Designing a nanobody against Dialister invisus Hsp90

The target is the heat-shock protein Hsp90 from Dialister invisus, possibly a single domain of it.

Target sequence: MNEAIVEKVKALIAAPSCYAGLKKIAEEYIAALGSDREKEAGRKLVAELEADVLSIDDVLAFFESDAGEKTFGVKQAAAYAAHAREVKAKGGKWCDCPACAPGREILDRKEELC

Starting nanobody, numbered sequentially along the chain: EVQLVESGGRLVRTGGSLRLSCAASGRTSRFHAIGWFRQAPGKEREVVAAIFRFFGATWHADFVKGRFTISRDNAKNTVYLQMNSLKPEDTAVYYCAAGLGPSLKVEDYDYWGQGTQVTVSS

Computed backbone of the complex, before any changes:
């Protein structure tokens, strides 16, 4: 059991911005720790994170799109797009929100979960 | 080459439930959106629900909200549509489609499955 990874997974679960589907998969990973299902749950978490944690350019494009507006509302999508532009302007490659930051850290160490 | 294969369409009675599956293969990392669309006889193809790459965000059309749920299993490259409280008006061919950008418009989806027939009897 990797204590550093577990702490990042717990931070992901606690993030208010964490997508419910990702949160559920992360919770299943925590529940599977120490069991024969742990590696399978880890692979599922990595696969979900790889789909969810994208470049700042991809995040910006989503929140500037009609899909982002219809999914999150015009006001919230604009706020997220403005934040993504700020992150990009400062040289950041990834979204730094409370869910994305620990998600990126987990992905950077994905071999430790598989 | 990208392939999308739907399954699970069948005849069900009004009020019944059904789950459709869309298995994706090929270069699926390029997709920013996977959606379920439907086309009833004599009508235009319309978006039912979509799931986006970003944080697994989902969207459902108002006419299915509360009854249908899109979900995914990225480890299996599969997207699902859980259909509950089915009505005769839900009778259609259901298509899985994938787009390279985030969109809810039929014309922005570049890859399409063959379709699976859902028939809801009274």
């Amino acid at each position: 059991m990797n204590e550093a990874i577990v702490e990042k997974v717990k931070a992901l679960i606690a993030a208010p911005s964490c997508y419910a589907g990702l949160k559920k998969i992360a919770e299943e990973y925590i529940a599977a720790l120490g069991s024969d299902r742990e590696k399978e749950a880890g692979r599922k978490l990595v696969a979900e994170l790889e789909a969810d944690v994208l470049s700042i350019d991809d995040v910006l494009a989503f929140f500037e799109s009609d899909a982002g507006e219809k999914t999150f509302g015009v006001k919230q999508a604009a706020a997220y797009a403005a934040h993504a532009r700020e992150v990009k302007a400062k040289g950041g490659k990834w979204c730094d929100c409370p869910a994305c930051a620990p998600g990126r850290e987990i992905l950077d160490r994905k071999e430790e979960l598989c | 080459e990208v392939q999308l294969v739907e399954s699970g369409g069948r005849l069900v009675r009004t009020g019944g439930s059904l789950r459709l599956s869309c298995a994706a293969s090929g270069r699926t990392s390029r997709f920013h959106a996977i959606g379920w669309f439907r086309q009833a006889p004599g009508k235009e193809r319309e978006v039912v629900a979509a799931i986006f790459r970003f944080f697994g965000a989902t969207w459902h059309a108002d006419f299915v909200k509360g009854r249908f749920t899109i979900s995914r299993d990225n480890a299996k490259n599969t997207v699902y549509l859980q259909m509950n409280s089915l009505k005769p008006e839900d009778t259609a061919v259901y298509y899985c489609a994938a787009g390279l950008g985030p969109s809810l418009k039929v014309e922005d989806y570049d890859y399409w499955g063959q379709g699976t027939q859902v028939t809801v009897s009274s």

All structures and outcomes described here are computed predictions, and none has been measured in the laboratory.

The first candidate makes the changes H32T in CDR1 and R53Y in CDR2, and it ranks worse than its parent, the starting nanobody. In the parent, His32 rests against target Asp58, while Arg53 grazes a partly acidic target stretch that includes Glu50 and Asp52. Removing a positive charge there may be costly, but the candidate has no reliable modelled pose to confirm this.

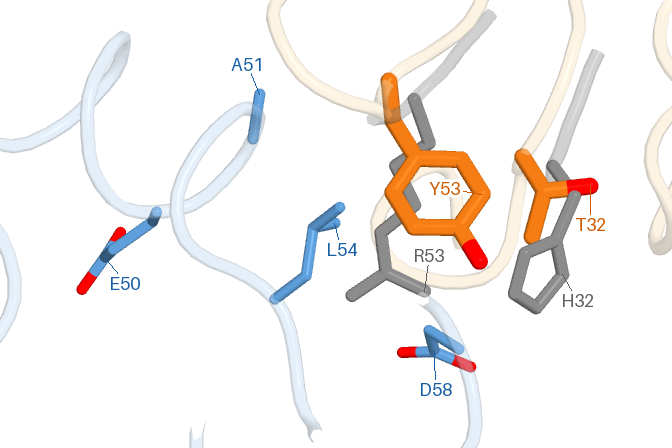
R53Y and H32T near target Glu50, Ala51, Leu54 and Asp58, with old side chains gray, new ones orange and target residues blue. These views use one predicted model apiece and draw its polar contacts as dashes; the discussion ignores those that don't recur across predictions.

Combining F54I in CDR2 with P102K and L104K in CDR3 is predicted to diminish binding. The parent's Phe54 lies against target Leu54, Val59 and Phe62, its Pro102 against target Phe62 and Ser65, and its Leu104 against target Ala67 and Lys70. The new contacts are uncertain, though lysines plausibly suit this largely nonpolar surface poorly.

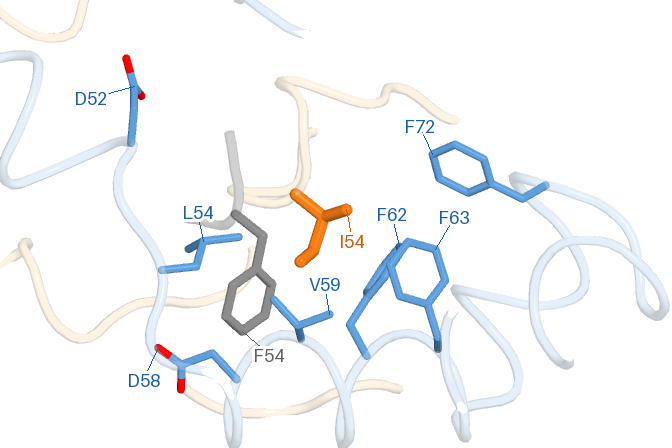
F54I among target Leu54, Val59, Phe62, Phe63 and Phe72.

With F54Y alone, computed binding goes up. Binder Tyr54 keeps the contacts with target Leu54 and Phe62 but not Val59, and binder Phe55 now reaches target Cys97. Tyrosine preserves the aromatic ring and adds a hydroxyl, but no new hydrogen bond appears, so the contacts do not fully explain the gain. This candidate becomes the parent.

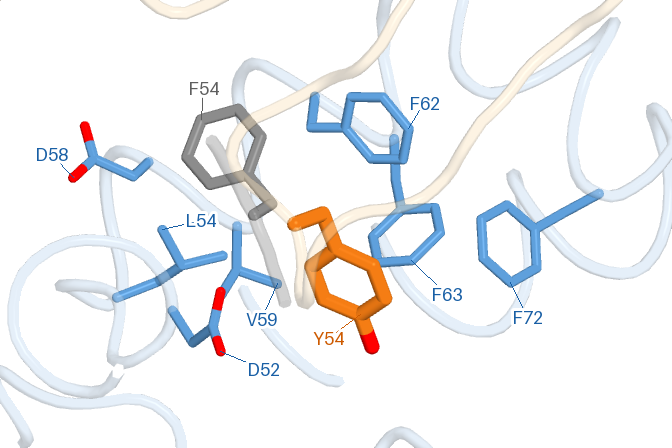
F54Y with target Leu54, Val59, Phe62 and their neighbors.

The reversion Y54F, together with P102T and S103L, is strongly disfavored by the calculation. It undoes the tyrosine gain, removes the proline that sits on target Phe62 and Ser65, and enlarges a serine that only brushes target Ala67. Losing proline's rigidity may loosen CDR3, but without a dependable pose this remains conjecture.

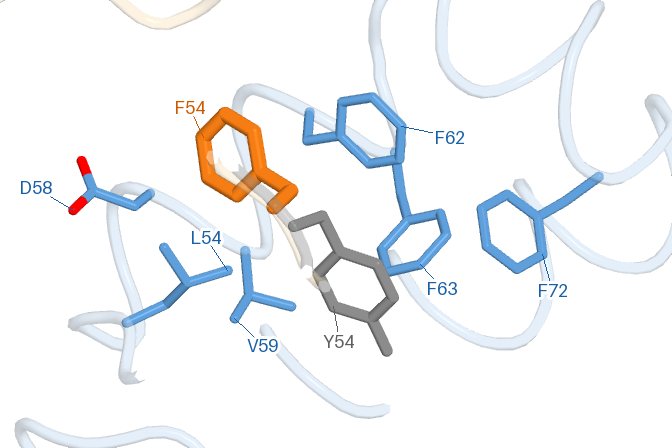
Y54F, laid onto the parent's pose, beside target Leu54, Val59 and Phe62.

The next candidate pairs F55H in CDR2 with K105H in CDR3, and it ranks far better. Where binder Phe55 leaned on target Cys97, His55 hydrogen-bonds to the backbone of target Ser17 and touches target Leu54. Where binder Lys105 hardly reached target Asp66, His105 lies against it and forms a hydrogen bond. Further hydrogen bonds join binder His32 to target Asp58 and binder Asn74 to target Asp52. Histidine offers a compact ring that can donate or accept a hydrogen bond, which probably suits these polar sites, although neither change is tested alone. Both are carried forward.

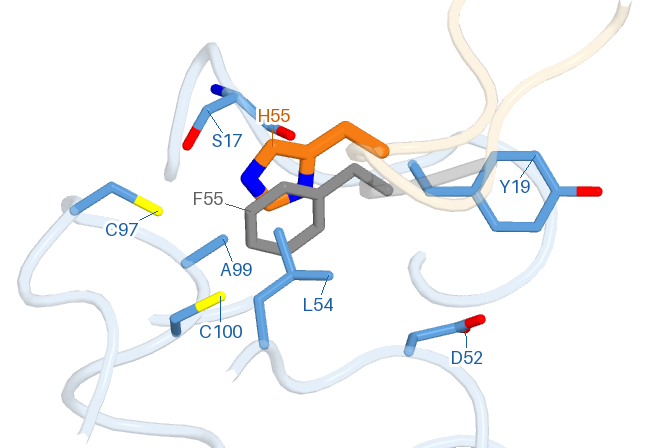
F55H near target Ser17, Tyr19, Leu54, Cys97 and Cys100.

A57E, in CDR2, leaves computed binding about the same. Binder Ala57 touches target Phe72, and the longer Glu57 extends to target Thr71 as well. Its charge finds no partner, which may be why the extra contact earns nothing. The parent is retained.

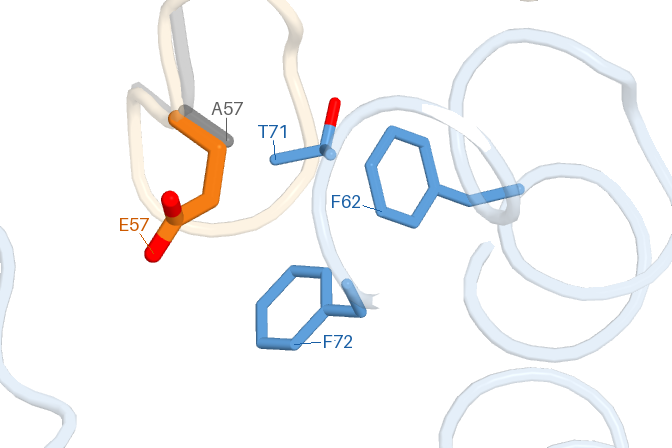
A57E beside target Phe62, Thr71 and Phe72.

A candidate bearing Y54F, G56L and S103F is far inferior by the score. In the current parent, Tyr54 nestles among target Leu54, Val59, Phe62, Phe63 and Phe72. Binder Gly56 skims target Tyr19, and binder Ser103 skims target Asp66 and Ala67. Bulk at these small positions may compound the loss of tyrosine, but the candidate cannot be placed with confidence.

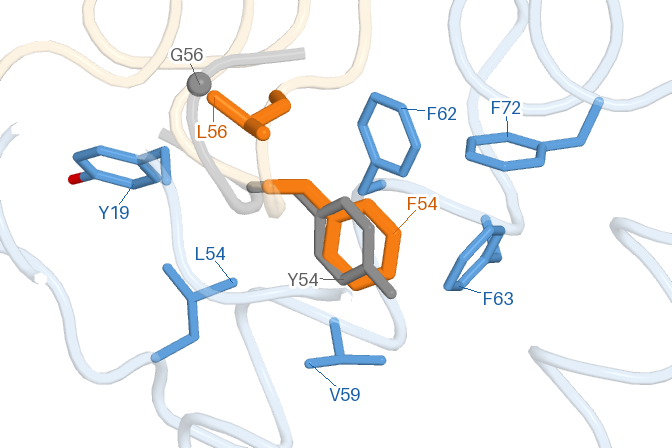
Y54F and G56L with target Tyr19, Leu54, Phe62 and Phe72.

Computed binding falls sharply with the CDR2 changes F52A, A57Y and W59Q. The parent's Phe52 covers target Phe62 and Ala67, its Ala57 meets target Phe72, and its Trp59 lies along target Lys70. No trustworthy pose emerges. Stripping away two aromatic side chains likely costs more packing than a new ring at binder position 57 can supply.

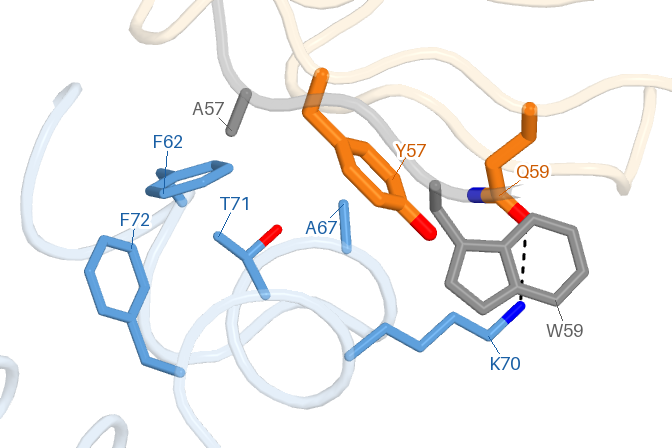
A57Y and W59Q near target Lys70, Thr71 and Phe72.

Together, I34T, R53K and A57E are predicted to boost binding. Binder Arg53 had a hydrogen bond to the backbone of target Ala51, a contact with target Leu54 and a salt bridge to target Asp58. Lys53 gives up the hydrogen bond, keeps the rest and also packs against Asp58. Binder Glu57 touches target Phe72 as alanine did, position 34 in CDR1 has no lasting target contact before or after, and binder Trp59 leaves target Lys70. Since A57E was neutral alone, the gain may come from the lysine's fit or an indirect effect of Thr34. All three changes enter the parent.

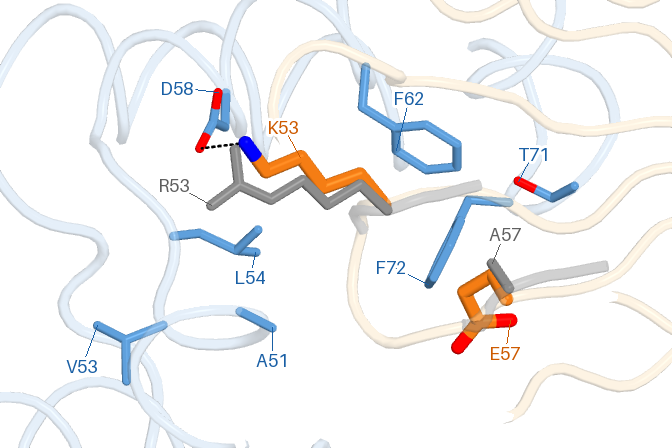
R53K and A57E with target Ala51, Leu54, Asp58 and Phe72.

S103L on its own ranks worse. Binder Ser103 lies at the fringe of target Asp66 and Ala67, and leucine manages only a glancing contact with target Ser65. Although binder Pro102 gains a backbone hydrogen bond with that serine, the leucine probably leaves nonpolar surface exposed at a polar edge.

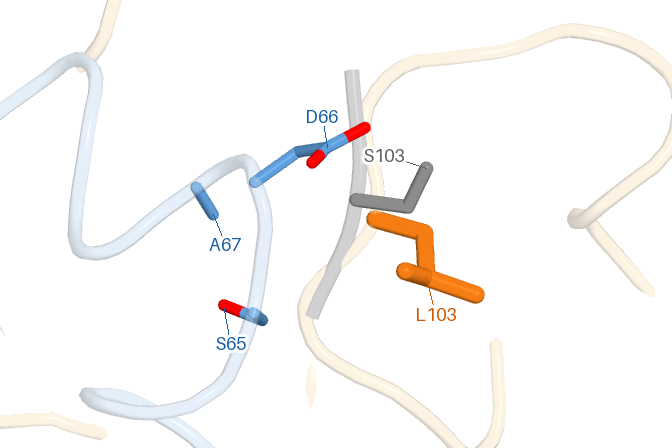
S103L beside target Ser65, Asp66 and Ala67.

The calculation disfavors K53N. The shorter, neutral Asn53 loses the salt bridge to target Asp58 and scarcely reaches either that residue or target Leu54. New contacts from binder Phe52 and Trp59 to target Thr71 and Lys70, respectively, do not compensate. This single change suggests that length and positive charge are useful here.

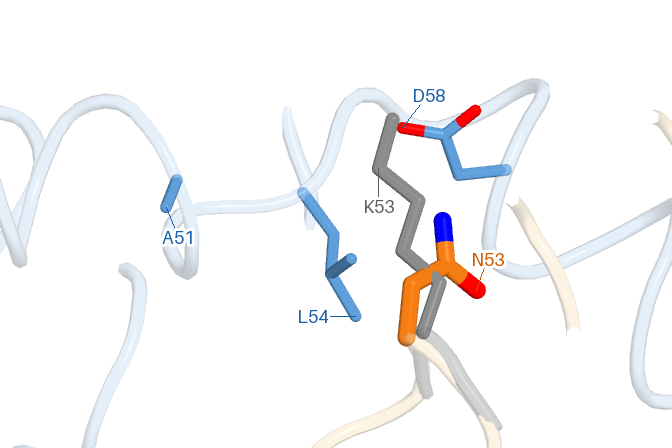
K53N near target Ala51, Leu54 and Asp58.

Y54K with G56D ranks far worse. The changes replace the ring that fills the target's hydrophobic patch around Phe62 and the glycine next to target Tyr19. The bound arrangement is unresolved, but burying a charge in that patch should be costly, and aspartate may disturb a loop shape that glycine permits.

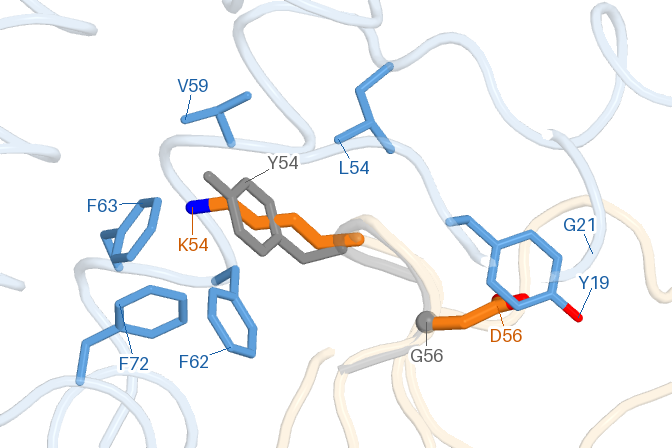
Y54K and G56D, laid onto the parent's pose, with target Tyr19, Leu54, Phe62 and Phe72.

When H32K is combined with G56I, computed binding drops steeply. The parent's His32 hydrogen-bonds to target Asp58, and although lysine could in principle pair with that acid, no convincing pose results. Every replacement of binder Gly56 so far accompanies a large loss, hinting at limited room near target Tyr19, but each comes with other changes.

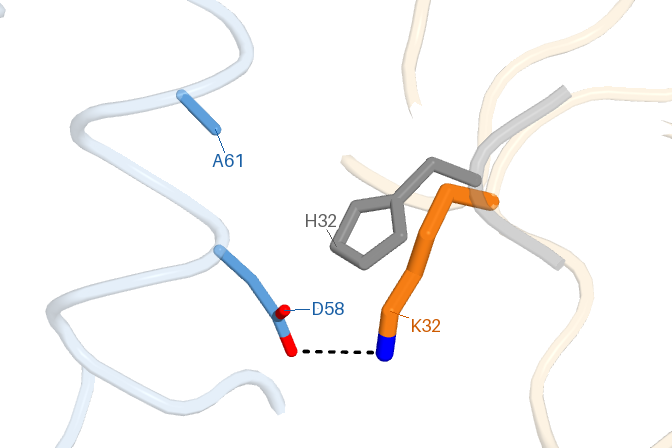
H32K beside target Asp58 and Ala61.

The set Y54F, E57A and G99N is strongly disfavored. Binder Phe54 touches the same target residues as tyrosine, while Ala57 retains only a faint contact with target Phe72 and its neighbors. Position 99 in CDR3 makes no persistent contact as either glycine or asparagine. These modest differences do not explain so large a loss, which might involve the missing hydroxyl or strain in CDR3.

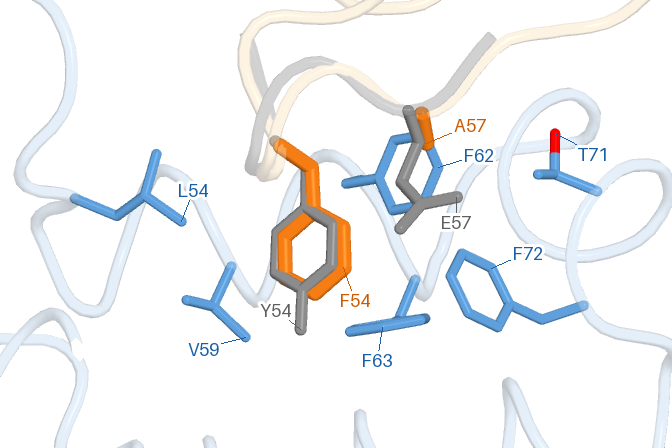
Y54F and E57A among target Leu54, Phe62, Thr71 and Phe72.

P102F is inferior to the parent by the score. Binder Pro102 fits against target Ala61, Phe62 and Ser65, whereas the larger phenylalanine trades Ser65 for target Asp58. Binder Lys53 meanwhile loses its packing and salt bridge with Asp58. The ring thus appears to displace a useful interaction made by another loop.

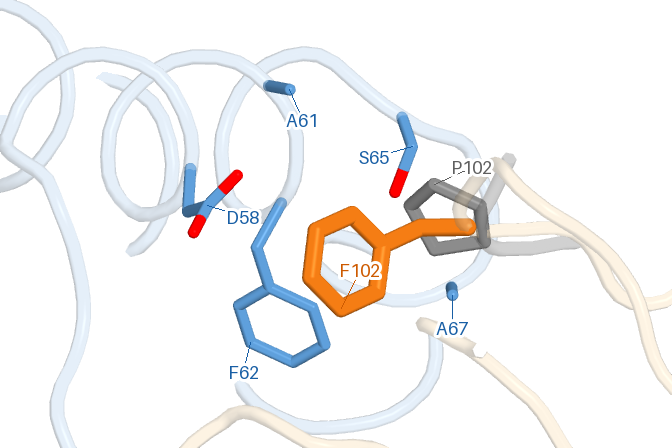
P102F with target Asp58, Ala61, Phe62 and Ser65.

Pairing F52L with Y54F is predicted to diminish binding greatly. Binder Leu52 holds target Phe62 but loses Ala67, binder Phe54 loses target Val59, and binder Glu57 comes away from target Phe72. A new salt bridge between framework Arg72 and target Asp52 apparently cannot offset the thinner packing.

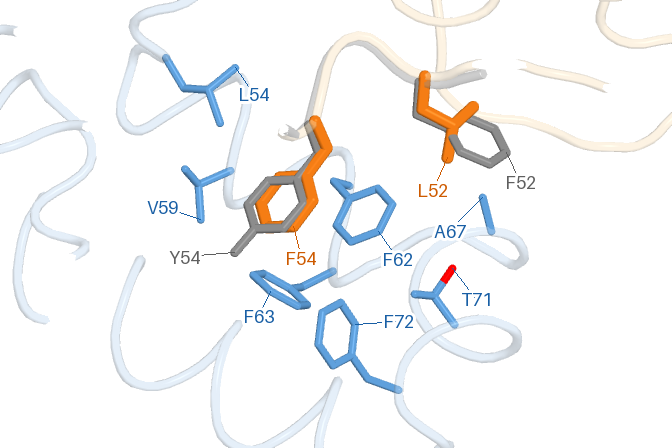
Y54F and F52L near target Val59, Phe62, Ala67 and Phe72.

F52L with S103K also ranks far worse. Binder Lys103 finds no stable partner. Even with Tyr54 present, the same contacts with target Ala67, Val59 and Phe72 disappear, and the same framework salt bridge forms. The repetition suggests that binder Phe52 supports the packing of CDR2, though F52L is never tested alone.

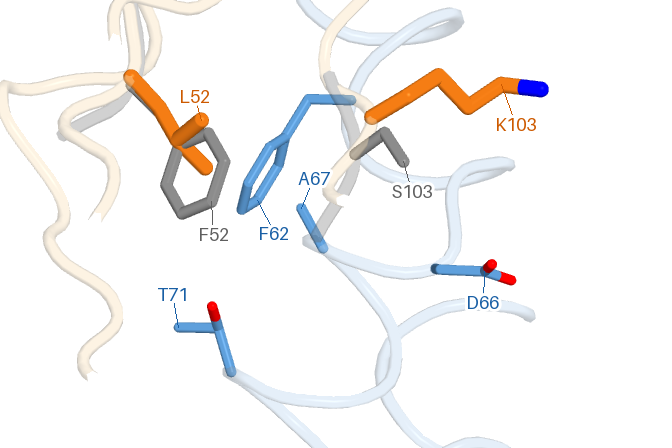
F52L and S103K beside target Phe62, Asp66, Ala67 and Thr71.

With H55L and V106A, computed binding goes far down. Binder Leu55 touches target Leu54 and Cys97, but its side chain cannot make histidine's hydrogen bond to the backbone of target Ser17. Position 106 in CDR3 has no consistent target contact in either form. The lost hydrogen bond is the likelier cause, although an indirect effect of Ala106 remains possible.

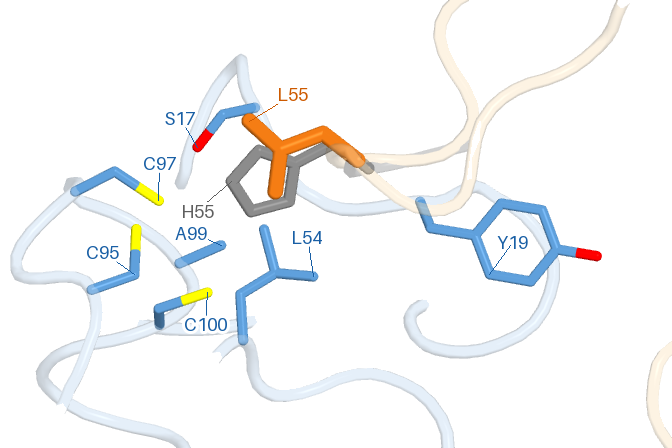
H55L near target Ser17, Tyr19, Leu54 and Cys97.

The best design overall carries I34T, R53K, F54Y, F55H, A57E and K105H. It ranks far better than the starting nanobody, and its interface is predicted with confidence.

Final sequence: EVQLVESGGRLVRTGGSLRLSCAASGRTSRFHATGWFRQAPGKEREVVAAIFKYHGETWHADFVKGRFTISRDNAKNTVYLQMNSLKPEDTAVYYCAAGLGPSLHVEDYDYWGQGTQVTVSS

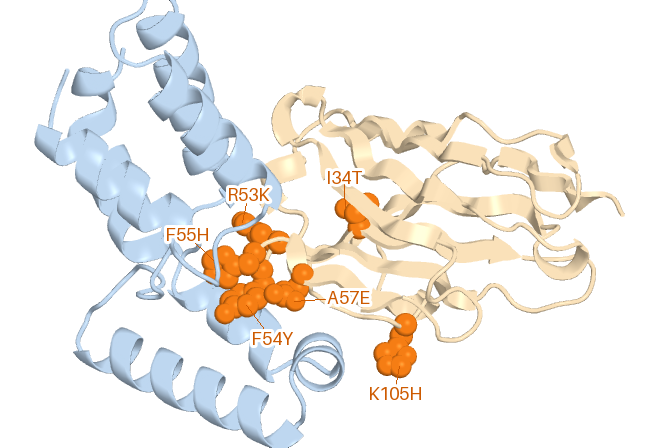
The whole final complex, with the target pale blue, the binder pale orange and side chains that differ from the start as orange spheres.

Against this target, the predictions favor an aromatic center in CDR2. Binder Tyr54 occupies the patch formed by target Leu54, Val59, Phe62, Phe63 and Phe72, where it outranks phenylalanine, and binder Phe52 covers target Phe62 and Ala67. The binder's Trp59, Pro102 and Leu104 extend this packing, while its position 57 accepts alanine or glutamate.

Around that center, the predictions favor polar side chains with specific partners. Binder Lys53 and His32 engage target Asp58, binder His105 meets target Asp66, and framework Asn74 hydrogen-bonds to target Glu48 and Asp52. Binder His55 reaches the backbone of target Ser17.

Single changes in the binder argue against a short neutral residue at 53, a bulky ring at 102 and leucine at 103. Less directly, combined changes argue against losing the rings at 52 and 54, placing a purely nonpolar side chain at 55, or replacing Gly56.